Reshaping a nanobody against an STI1 domain-containing protein from Rotaria

The target, an STI1 domain-containing protein from Rotaria or possibly one domain of it, has the sequence: MEGYQQCTIGSSDDSEEVRKRALADPEIQQILGDPSMCLILDQMQNEPLAICEHLRNPVIAQKIQKLMNAGIIAIHLI

The starting binder, a nanobody of 116 residues, has the sequence: EVQLVESGGGLVQAGGSLGLSCSASGLTSSYVTWGWYRQAPGKQREFVARISWAGIIKYADTVKGRFTISRDNAKNTVYLQMNSLKPEDTAVYYCSSRELFRPEYWGQGTLVTVSS

Folding the sequences together gives this model.
């Protein structure tokens, strides 16, 4: 119970053109094509309580940060 | 806005096969997770199969080994091949799609009736 936080994840507020360009980036494609990352992202979309748990893994957090910097996703603490 | 249309439903005898398809319009990328669900009268909608953009497939235990999900990204279409059908597979089958971190959309459903 201690350290429990709620997070939400969704699309970035950036334009469709920014998102389209980001999804064509080879580095982004490599992250999204990784089956482990695909499973993690799918869980984060469907189970909001899982979001903060995955972000505690620094390897996963680094990849998520790259998706945020590219304008694909946004994460918000509640 | 994404719109989904299922097709391929119908009446089939137990032991038979039936293929379903679902085409989507309005998708903006190939990073799509597709799902099949079903709902029998008086029951809650239940998961049948899912395929993610990386090709990861999951099945409900009740259909594993009999049903096969596949997709054609060029056609924005997902398929469900149903073999060895049983009367308990009778339901309205729904497809769903969800682009990465966008809303999930659902089709209208297609009725599958399996007679004994």
């Amino acid at each position: 119970m201690e350290g429990y936080q709620q997070c939400t994840i969704g699309s970035s507020d950036d334009s469709e053109e920014v998102r389209k360009r980001a999804l064509a980036d080879p580095e982004i494609q490599q992250i999204l094509g990784d089956p482990s990352m695909c499973l993690i992202l799918d869980q984060m979309q469907n189970e909001p309580l899982a979001i903060c748990e995955h972000l505690r893994n620094p390897v996963i957090a680094q990849k998520i940060q790259k998706l945020m910097n590219a304008g694909i996703i946004a994460i918000h603490l509640i | 806005e994404v719109q989904l249309v299922e097709s391929g439903g119908g009446l089939v005898q137990a032991g038979g096969s039936l293929g379903l398809s679902c085409s989507a319009s309005g998708l903006t990328s190939s990073y799509v997770t597709w799902g099949w669900y079903r709902q029998a009268p008086g029951k809650q909608r239940e998961f049948v199969a899912r395929i993610s953009w990386a090709g990861i497939i999951k099945y409900a235990d009740t259909v594993k080994g009999r049903f096969t999900i596949s997709r054609d990204n060029a056609k924005n279409t997902v398929y469900l091949q149903m073999n060895s059908l049983k009367p308990e597979d009778t339901a309205v089958y729904y497809c769903s799609s969800r682009e990465l971190f966008r809303p999930e959309y659902w089709g209208q459903g297609t009725l599958v009736t399996v007679s004994s």

The site is largely helical. It runs from the target's charged E16 and R19, across a mostly hydrophobic stretch from L23 to L41, to the polar Q45 and N46, with strand residues I9, G10, S11 and I73 alongside. At the start, the binder's Y31 in CDR1 rests on L23 and L32, while W53, A54 and I56 in CDR2 gather around C38. In CDR3, R98 reaches Q45 and N46, L100 and R102 meet R19, and F101 lies against the strands. Numbering is sequential along each chain and follows no antibody scheme.

All structures and outcomes here are predictions from a structural model, plausible but untested by experiment.

Relative to the starting design, the first candidate, R102L, is predicted to bind about the same. The binder's R102 forms a salt bridge with the target's E16 but also lies against the positively charged R19. Leucine keeps the packing on R19 and removes both the attraction and the repulsion, which may roughly cancel. The swap is not kept.

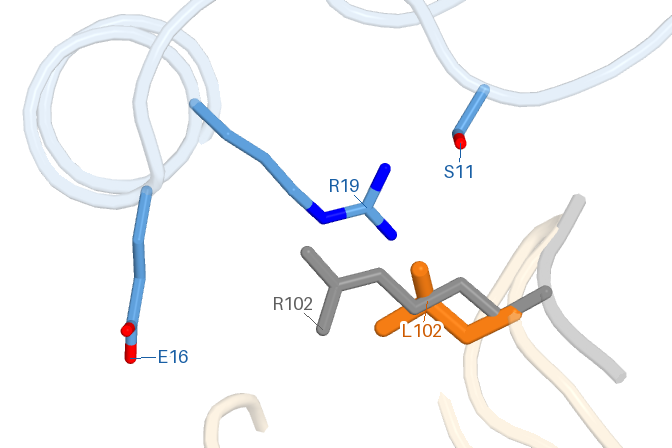
R102L beside the target's S11, E16 and R19, with the old side chain gray, the new one orange and target residues blue, as in all the close-ups. The close-ups each come from a single predicted structure, whose polar contacts are dashed; some don't hold up in repeat predictions, and the text doesn't count them.

A candidate carrying A54S/K58E is predicted to match the starting design. Serine at binder position 54 touches the target's C38 as alanine does, and position 58 makes no lasting contact with either charge. With the interface little altered, neither swap is retained.

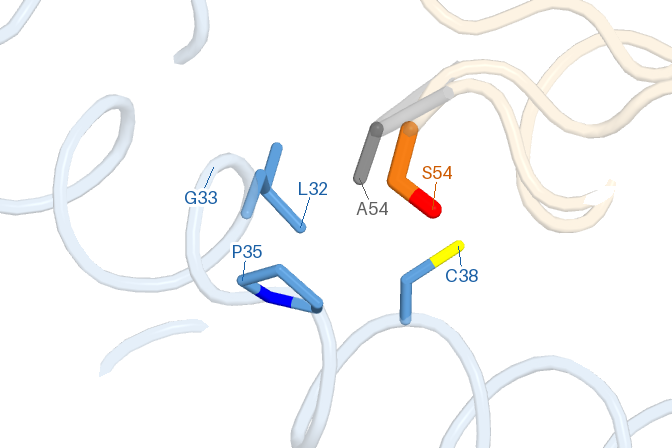
A54S with the target's L32, G33, P35 and C38.

I56L/F101R merits a look because it is predicted to impair binding. Originally, the binder's I56 covers the target's P35, C38 and L39, and F101 sits among I9, G10, L41, Q45 and I73. The candidate has no reliable pose, so its contacts cannot be read. A charge in the largely hydrophobic surroundings of position 101 is a plausible cause, but the swaps are not separated, and both are dropped.

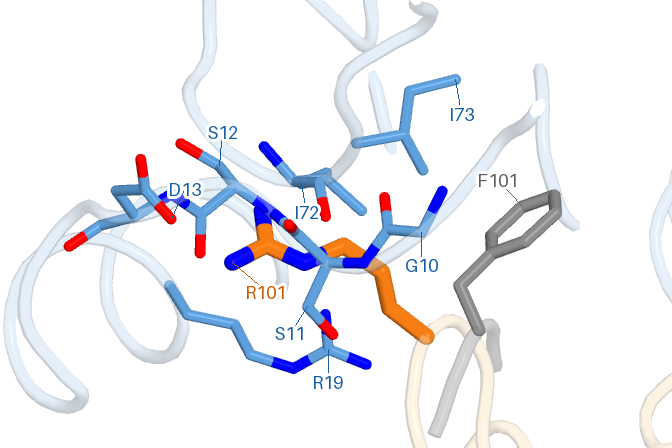
F101R, laid onto the earlier design's pose, with the target's G10, S11, S12, D13, R19, I72 and I73.

Introducing S29W into CDR1 increases the predicted affinity. Serine only grazes the target's L23, and tryptophan finds no stable partner, so the swap's own contacts do not explain the gain. The effect may be indirect: the binder's R50 now packs on N46, E99 forms a salt bridge with R19, and L100 reaches I72. This becomes the best design so far.

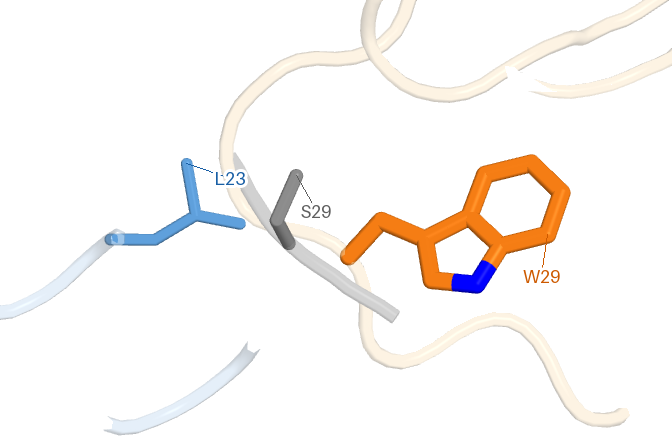
S29W near the target's L23.

Compared with that design, F101V is predicted to bind worse. Valine still touches the target's I9, G10, Q45 and I73, but no longer reaches L41 and M44, and the backbone hydrogen bonds to S11 and Q45 disappear. The binder's L100 also loses its hold on R19 and I72, and R50 leaves N46. In this setting the smaller side chain seems to loosen the loop, so F101 stays.

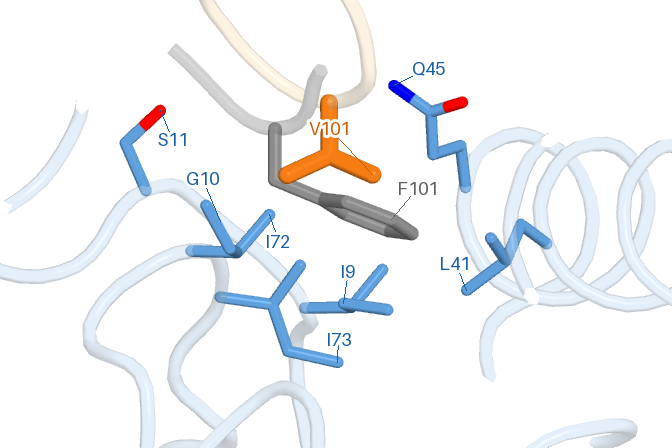
F101V among the target's I9, G10, S11, L41, Q45, I72 and I73.

With F101V/R102K, the binder is predicted to fall far short of the best design so far. The losses seen with valine alone recur, and its contact with the target's I9 goes too. Lysine keeps the salt bridge to E16 and stays near the charge of R19, but no longer packs against it. An already loosened CDR3 may be sensitive to this further loss. The pair is discarded.

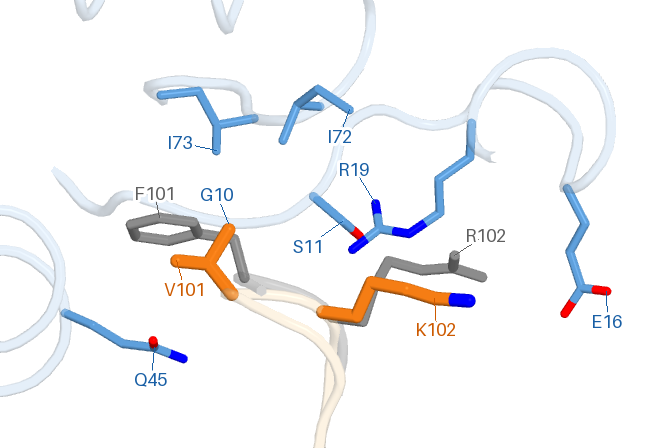
F101V/R102K with the target's G10, S11, E16, R19, Q45, I72 and I73.

W29D/S52Y deserves attention because it improves predicted binding. Where tryptophan has no steady partner, the binder's D29 forms a salt bridge with the target's R19 and packs on L23. In CDR2, serine scarcely reaches D42, whereas Y52 hydrogen-bonds to it and lays its ring on C38 and L39. The binder's I56 gains P35 and R98 a hydrogen bond to N46, although R50 lets go of D42 and N46, and E99 of R19. Both new residues complement their surroundings, so the credit cannot be divided, and both are carried forward.

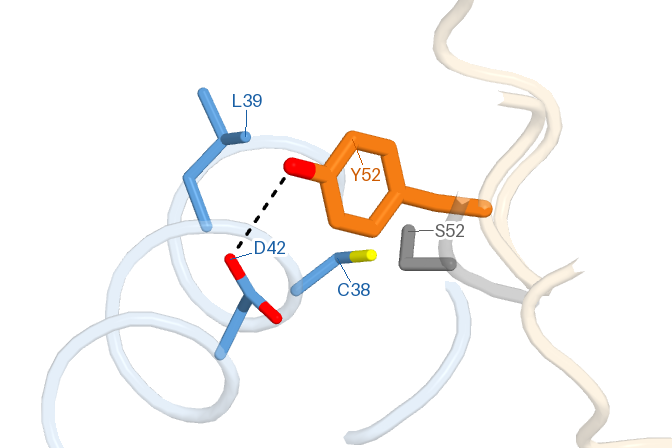
S52Y against the target's C38, L39 and D42.

Making the swap R102K in this new design leaves the predicted affinity about unchanged. Lysine reproduces the arginine's salt bridge to the target's E16, its packing on R19 and the nearby like charge. With F101 present, the two basic residues appear interchangeable, and R102 stays.

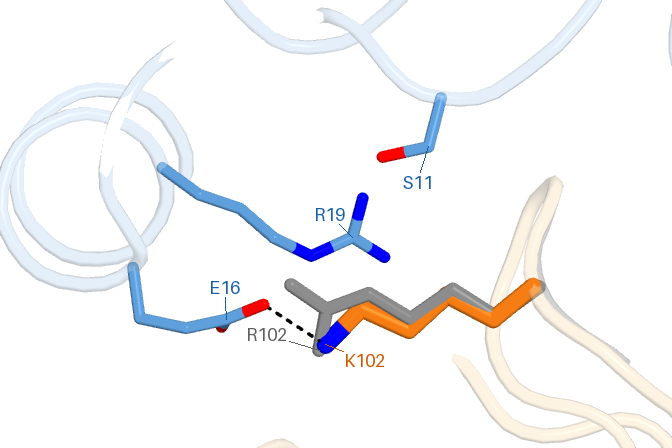
R102K beside the target's S11, E16 and R19.

Against the best design so far, Y31I/L100W is expected to bind more weakly. Isoleucine keeps the tyrosine's contact with the target's L23 but misses L32. Tryptophan retains the leucine's contacts and adds packing on R19, L23 and I72, while the binder's T28 and R102 pick up E16 and the D14 backbone. However, F101 loses its backbone hydrogen bond to S11. The bulky ring may shift CDR3 off the strand, though either swap could be responsible. Neither is kept.

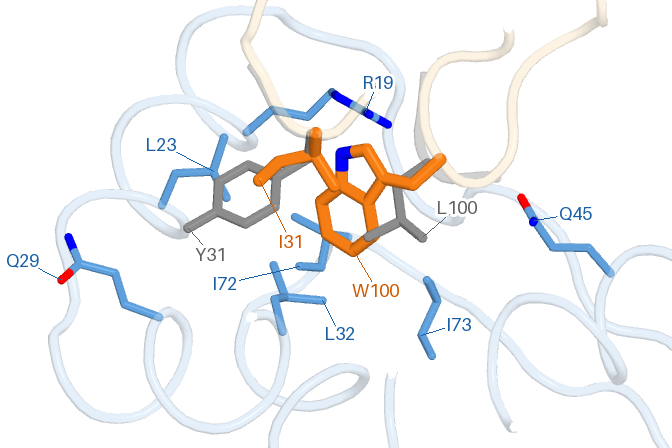
Y31I/L100W with the target's R19, L23, Q29, L32, Q45, I72 and I73.

The candidate bearing Y31S/R98L is predicted to underperform the best design so far by a wide margin. Serine only brushes the target's L23 and L32, on which tyrosine packs. Leucine hardly reaches Q45 and cannot supply the arginine's hydrogen bond to N46. Two separate parts of the interface thin out with nothing gained, which likely explains the drop, and the pair is set aside.

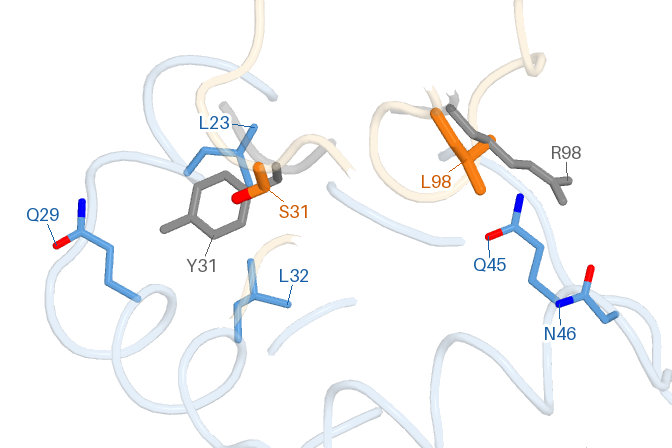
Y31S/R98L with the target's L23, Q29, L32, Q45 and N46.

Y52A/A54S is instructive because it sharply weakens predicted binding. Alanine gives up all the tyrosine's contacts with the target's C38, L39 and D42, and serine keeps C38 but loses G33. The binder's I56 slips off P35 and C38, and R98 loses its bond to N46, although R50 regains a salt bridge with D42. Since A54S appears harmless in an earlier pairing, the missing tyrosine is the likelier cause. Y52 and A54 remain.

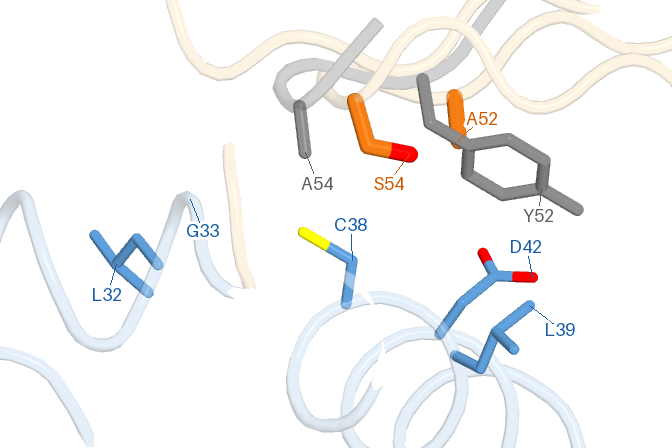
Y52A/A54S with the target's L32, G33, C38, L39 and D42.

Introducing L100I/F101L leaves the modelled affinity roughly where it is. Isoleucine preserves the backbone hydrogen bond to the target's R19 and the packing on L32. Leucine at 101 keeps I9, G10, Q45, I73 and the backbone bond to S11, though it loses L41, the packing on S11 and the bond to Q45. The binder's R98 also loses its bond to N46. An aromatic ring thus seems dispensable here, but the swaps are not adopted.

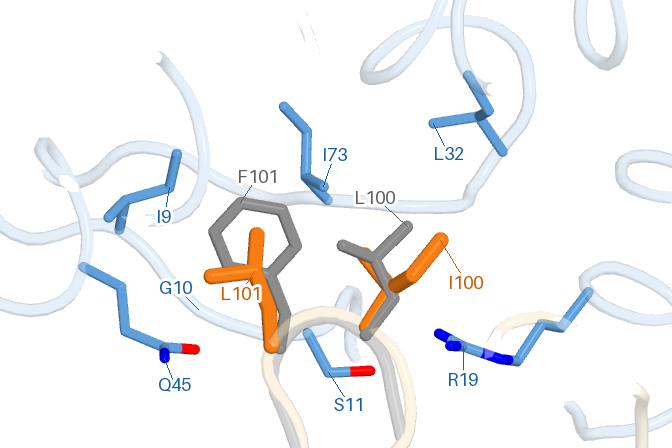
L100I/F101L with the target's I9, G10, S11, R19, L32, Q45 and I73.

Relative to the best design so far, W53T is predicted to bind far worse. The binder's tryptophan packs on the target's C38 and L41 and hydrogen-bonds to the backbone of L32. Threonine makes only glancing contact with L32 and C38, and I56 also loses C38. This lone swap suggests that the indole, broad and able to donate a hydrogen bond, anchors CDR2. W53 is retained.

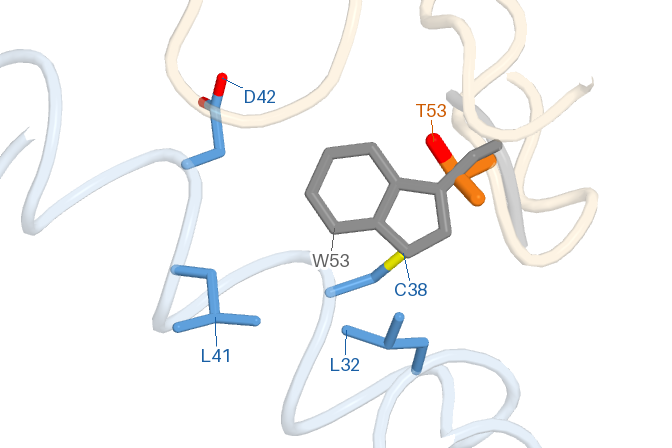
W53T with the target's L32, C38, L41 and D42.

A candidate carrying Y31T/F101V is predicted to outperform the best design so far. Threonine gives up the target's L32, keeps L23 and adds a hydrogen bond to R19. Valine packs on I9, G10, S11 and I73 and keeps the backbone bond to Q45, though not that to S11. The binder's L100 moves from L32 to L41 and I73, perhaps using room freed by the phenylalanine. F101V alone is a predicted loss in the earlier design, so its effect seems to depend on the other residues present. Both swaps are carried forward.

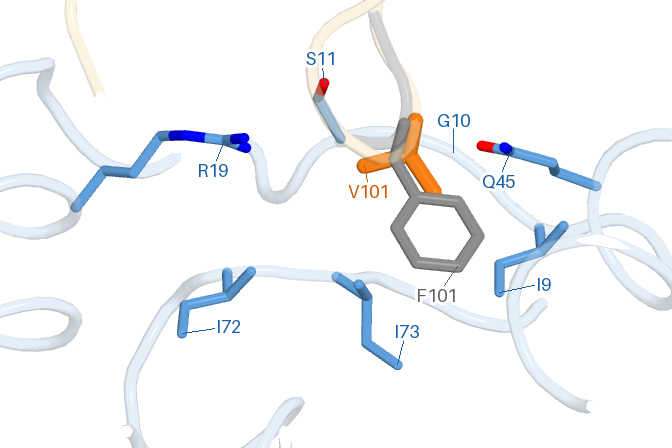
F101V with the target's I9, G10, S11, R19, Q45, I72 and I73.

T31V/A54M merits a look because it lowers the predicted affinity. Valine resembles threonine in shape and touches the target's L23 and L32, but lacks the hydroxyl that bonds to R19. Methionine adds P35 to the alanine's contacts with G33 and C38, while the binder's I56 loses C38. L100 trades I73 for L32, and V101 gains Q45. The lost hydrogen bond, crowding in CDR2, or both may be responsible, and neither swap is kept.

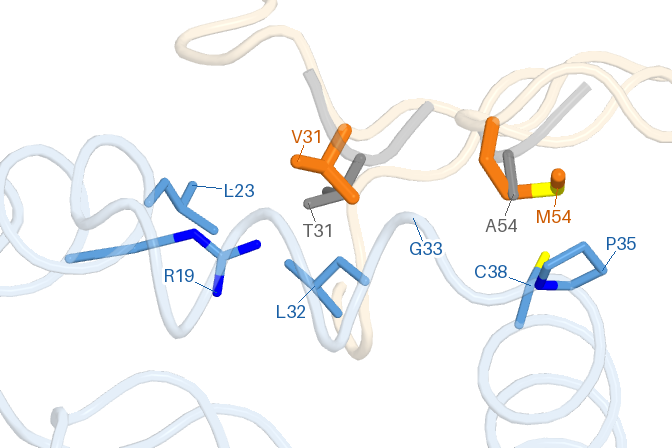
T31V/A54M with the target's R19, L23, L32, G33, P35 and C38.

Introducing E99Q has little effect on predicted affinity. By now the binder's E99 only skims the target's R19, and glutamine likewise skims R19 and Q45, while V101 gains packing on Q45. With no salt bridge to lose, the charge seems to matter little. E99 stays.

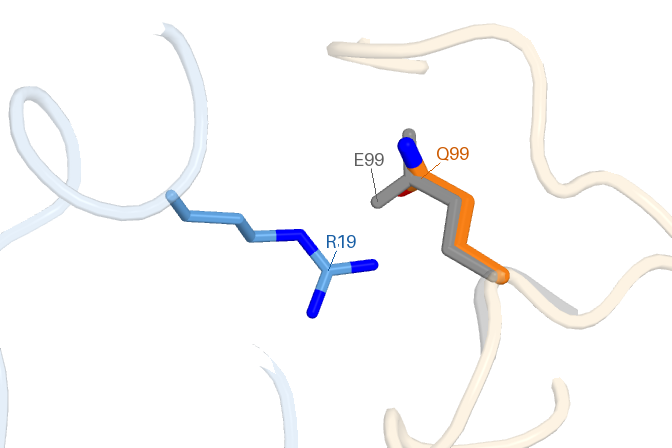
E99Q near the target's R19.

Compared with the best design so far, D29Y is predicted to bind less well. Tyrosine packs on the target's R19 and L23 but cannot replace the salt bridge. The binder's T31 loses both R19 and L23, and W53 its packing on L32. The aspartate appears to provide both a charge partner and support for the neighbouring contacts, and it is retained.

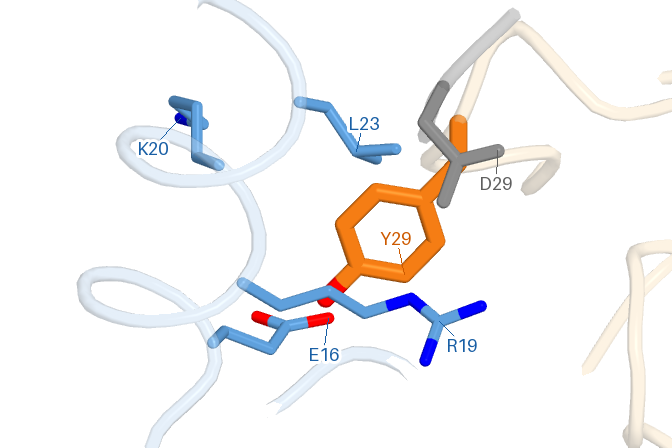
D29Y with the target's E16, R19, K20 and L23.

The binder carrying I56V is predicted to match the best design so far. The shorter valine keeps the target's P35 and L39 and loses C38, perhaps at little cost because other CDR2 residues also cover that cysteine. I56 stays.

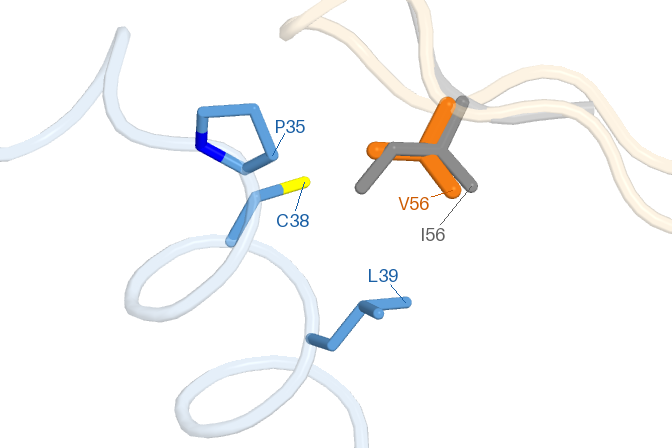
I56V against the target's P35, C38 and L39.

The best design overall carries S29D/Y31T/S52Y/F101V. It has a confidently modelled interface and is predicted to bind far better than the start. Its sequence is: EVQLVESGGGLVQAGGSLGLSCSASGLTDSTVTWGWYRQAPGKQREFVARIYWAGIIKYADTVKGRFTISRDNAKNTVYLQMNSLKPEDTAVYYCSSRELVRPEYWGQGTLVTVSS

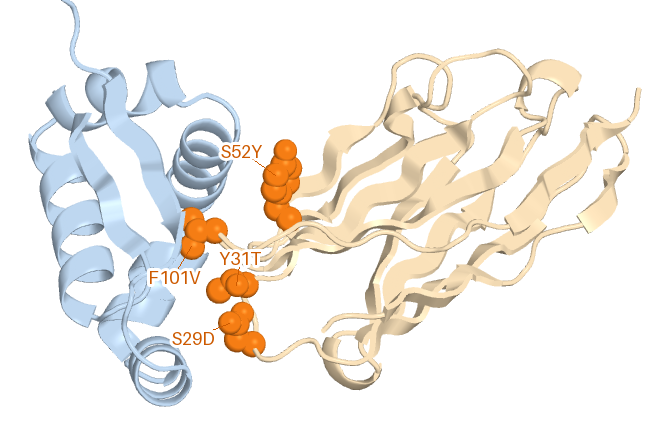
The whole final complex, with the target pale blue, the binder pale orange and the side chains that differ from the start as orange spheres.

For this target, the predictions favor large aromatic residues that can also hydrogen-bond in CDR2: Y52 over the target's C38, L39 and D42, and W53 against L32, C38 and L41. Beside them, a small residue suits binder position 54, and isoleucine or valine suits 56. In CDR1 they favor polar partners for the target's R19, namely aspartate at 29 and, in combination with V101, threonine at 31. In CDR3 they favor keeping R98 near the target's Q45 and N46, and moderately sized hydrophobic residues at 100 and 101 against L41, I73 and the strand from I9 to S11. Binder positions 58, 99 and 102 appear more forgiving, except that K102 fares poorly in the pairing with V101.

The predictions argue against small residues at 52 or 53 and against trading D29 for tyrosine. On the weaker evidence of paired swaps, they also disfavor arginine at 101, tryptophan at 100, methionine at 54, leucine at 98, and serine, valine or isoleucine at 31. Valine at 101 appears in candidates with both lower and higher predicted affinity, so it is best judged together with the rest of the interface.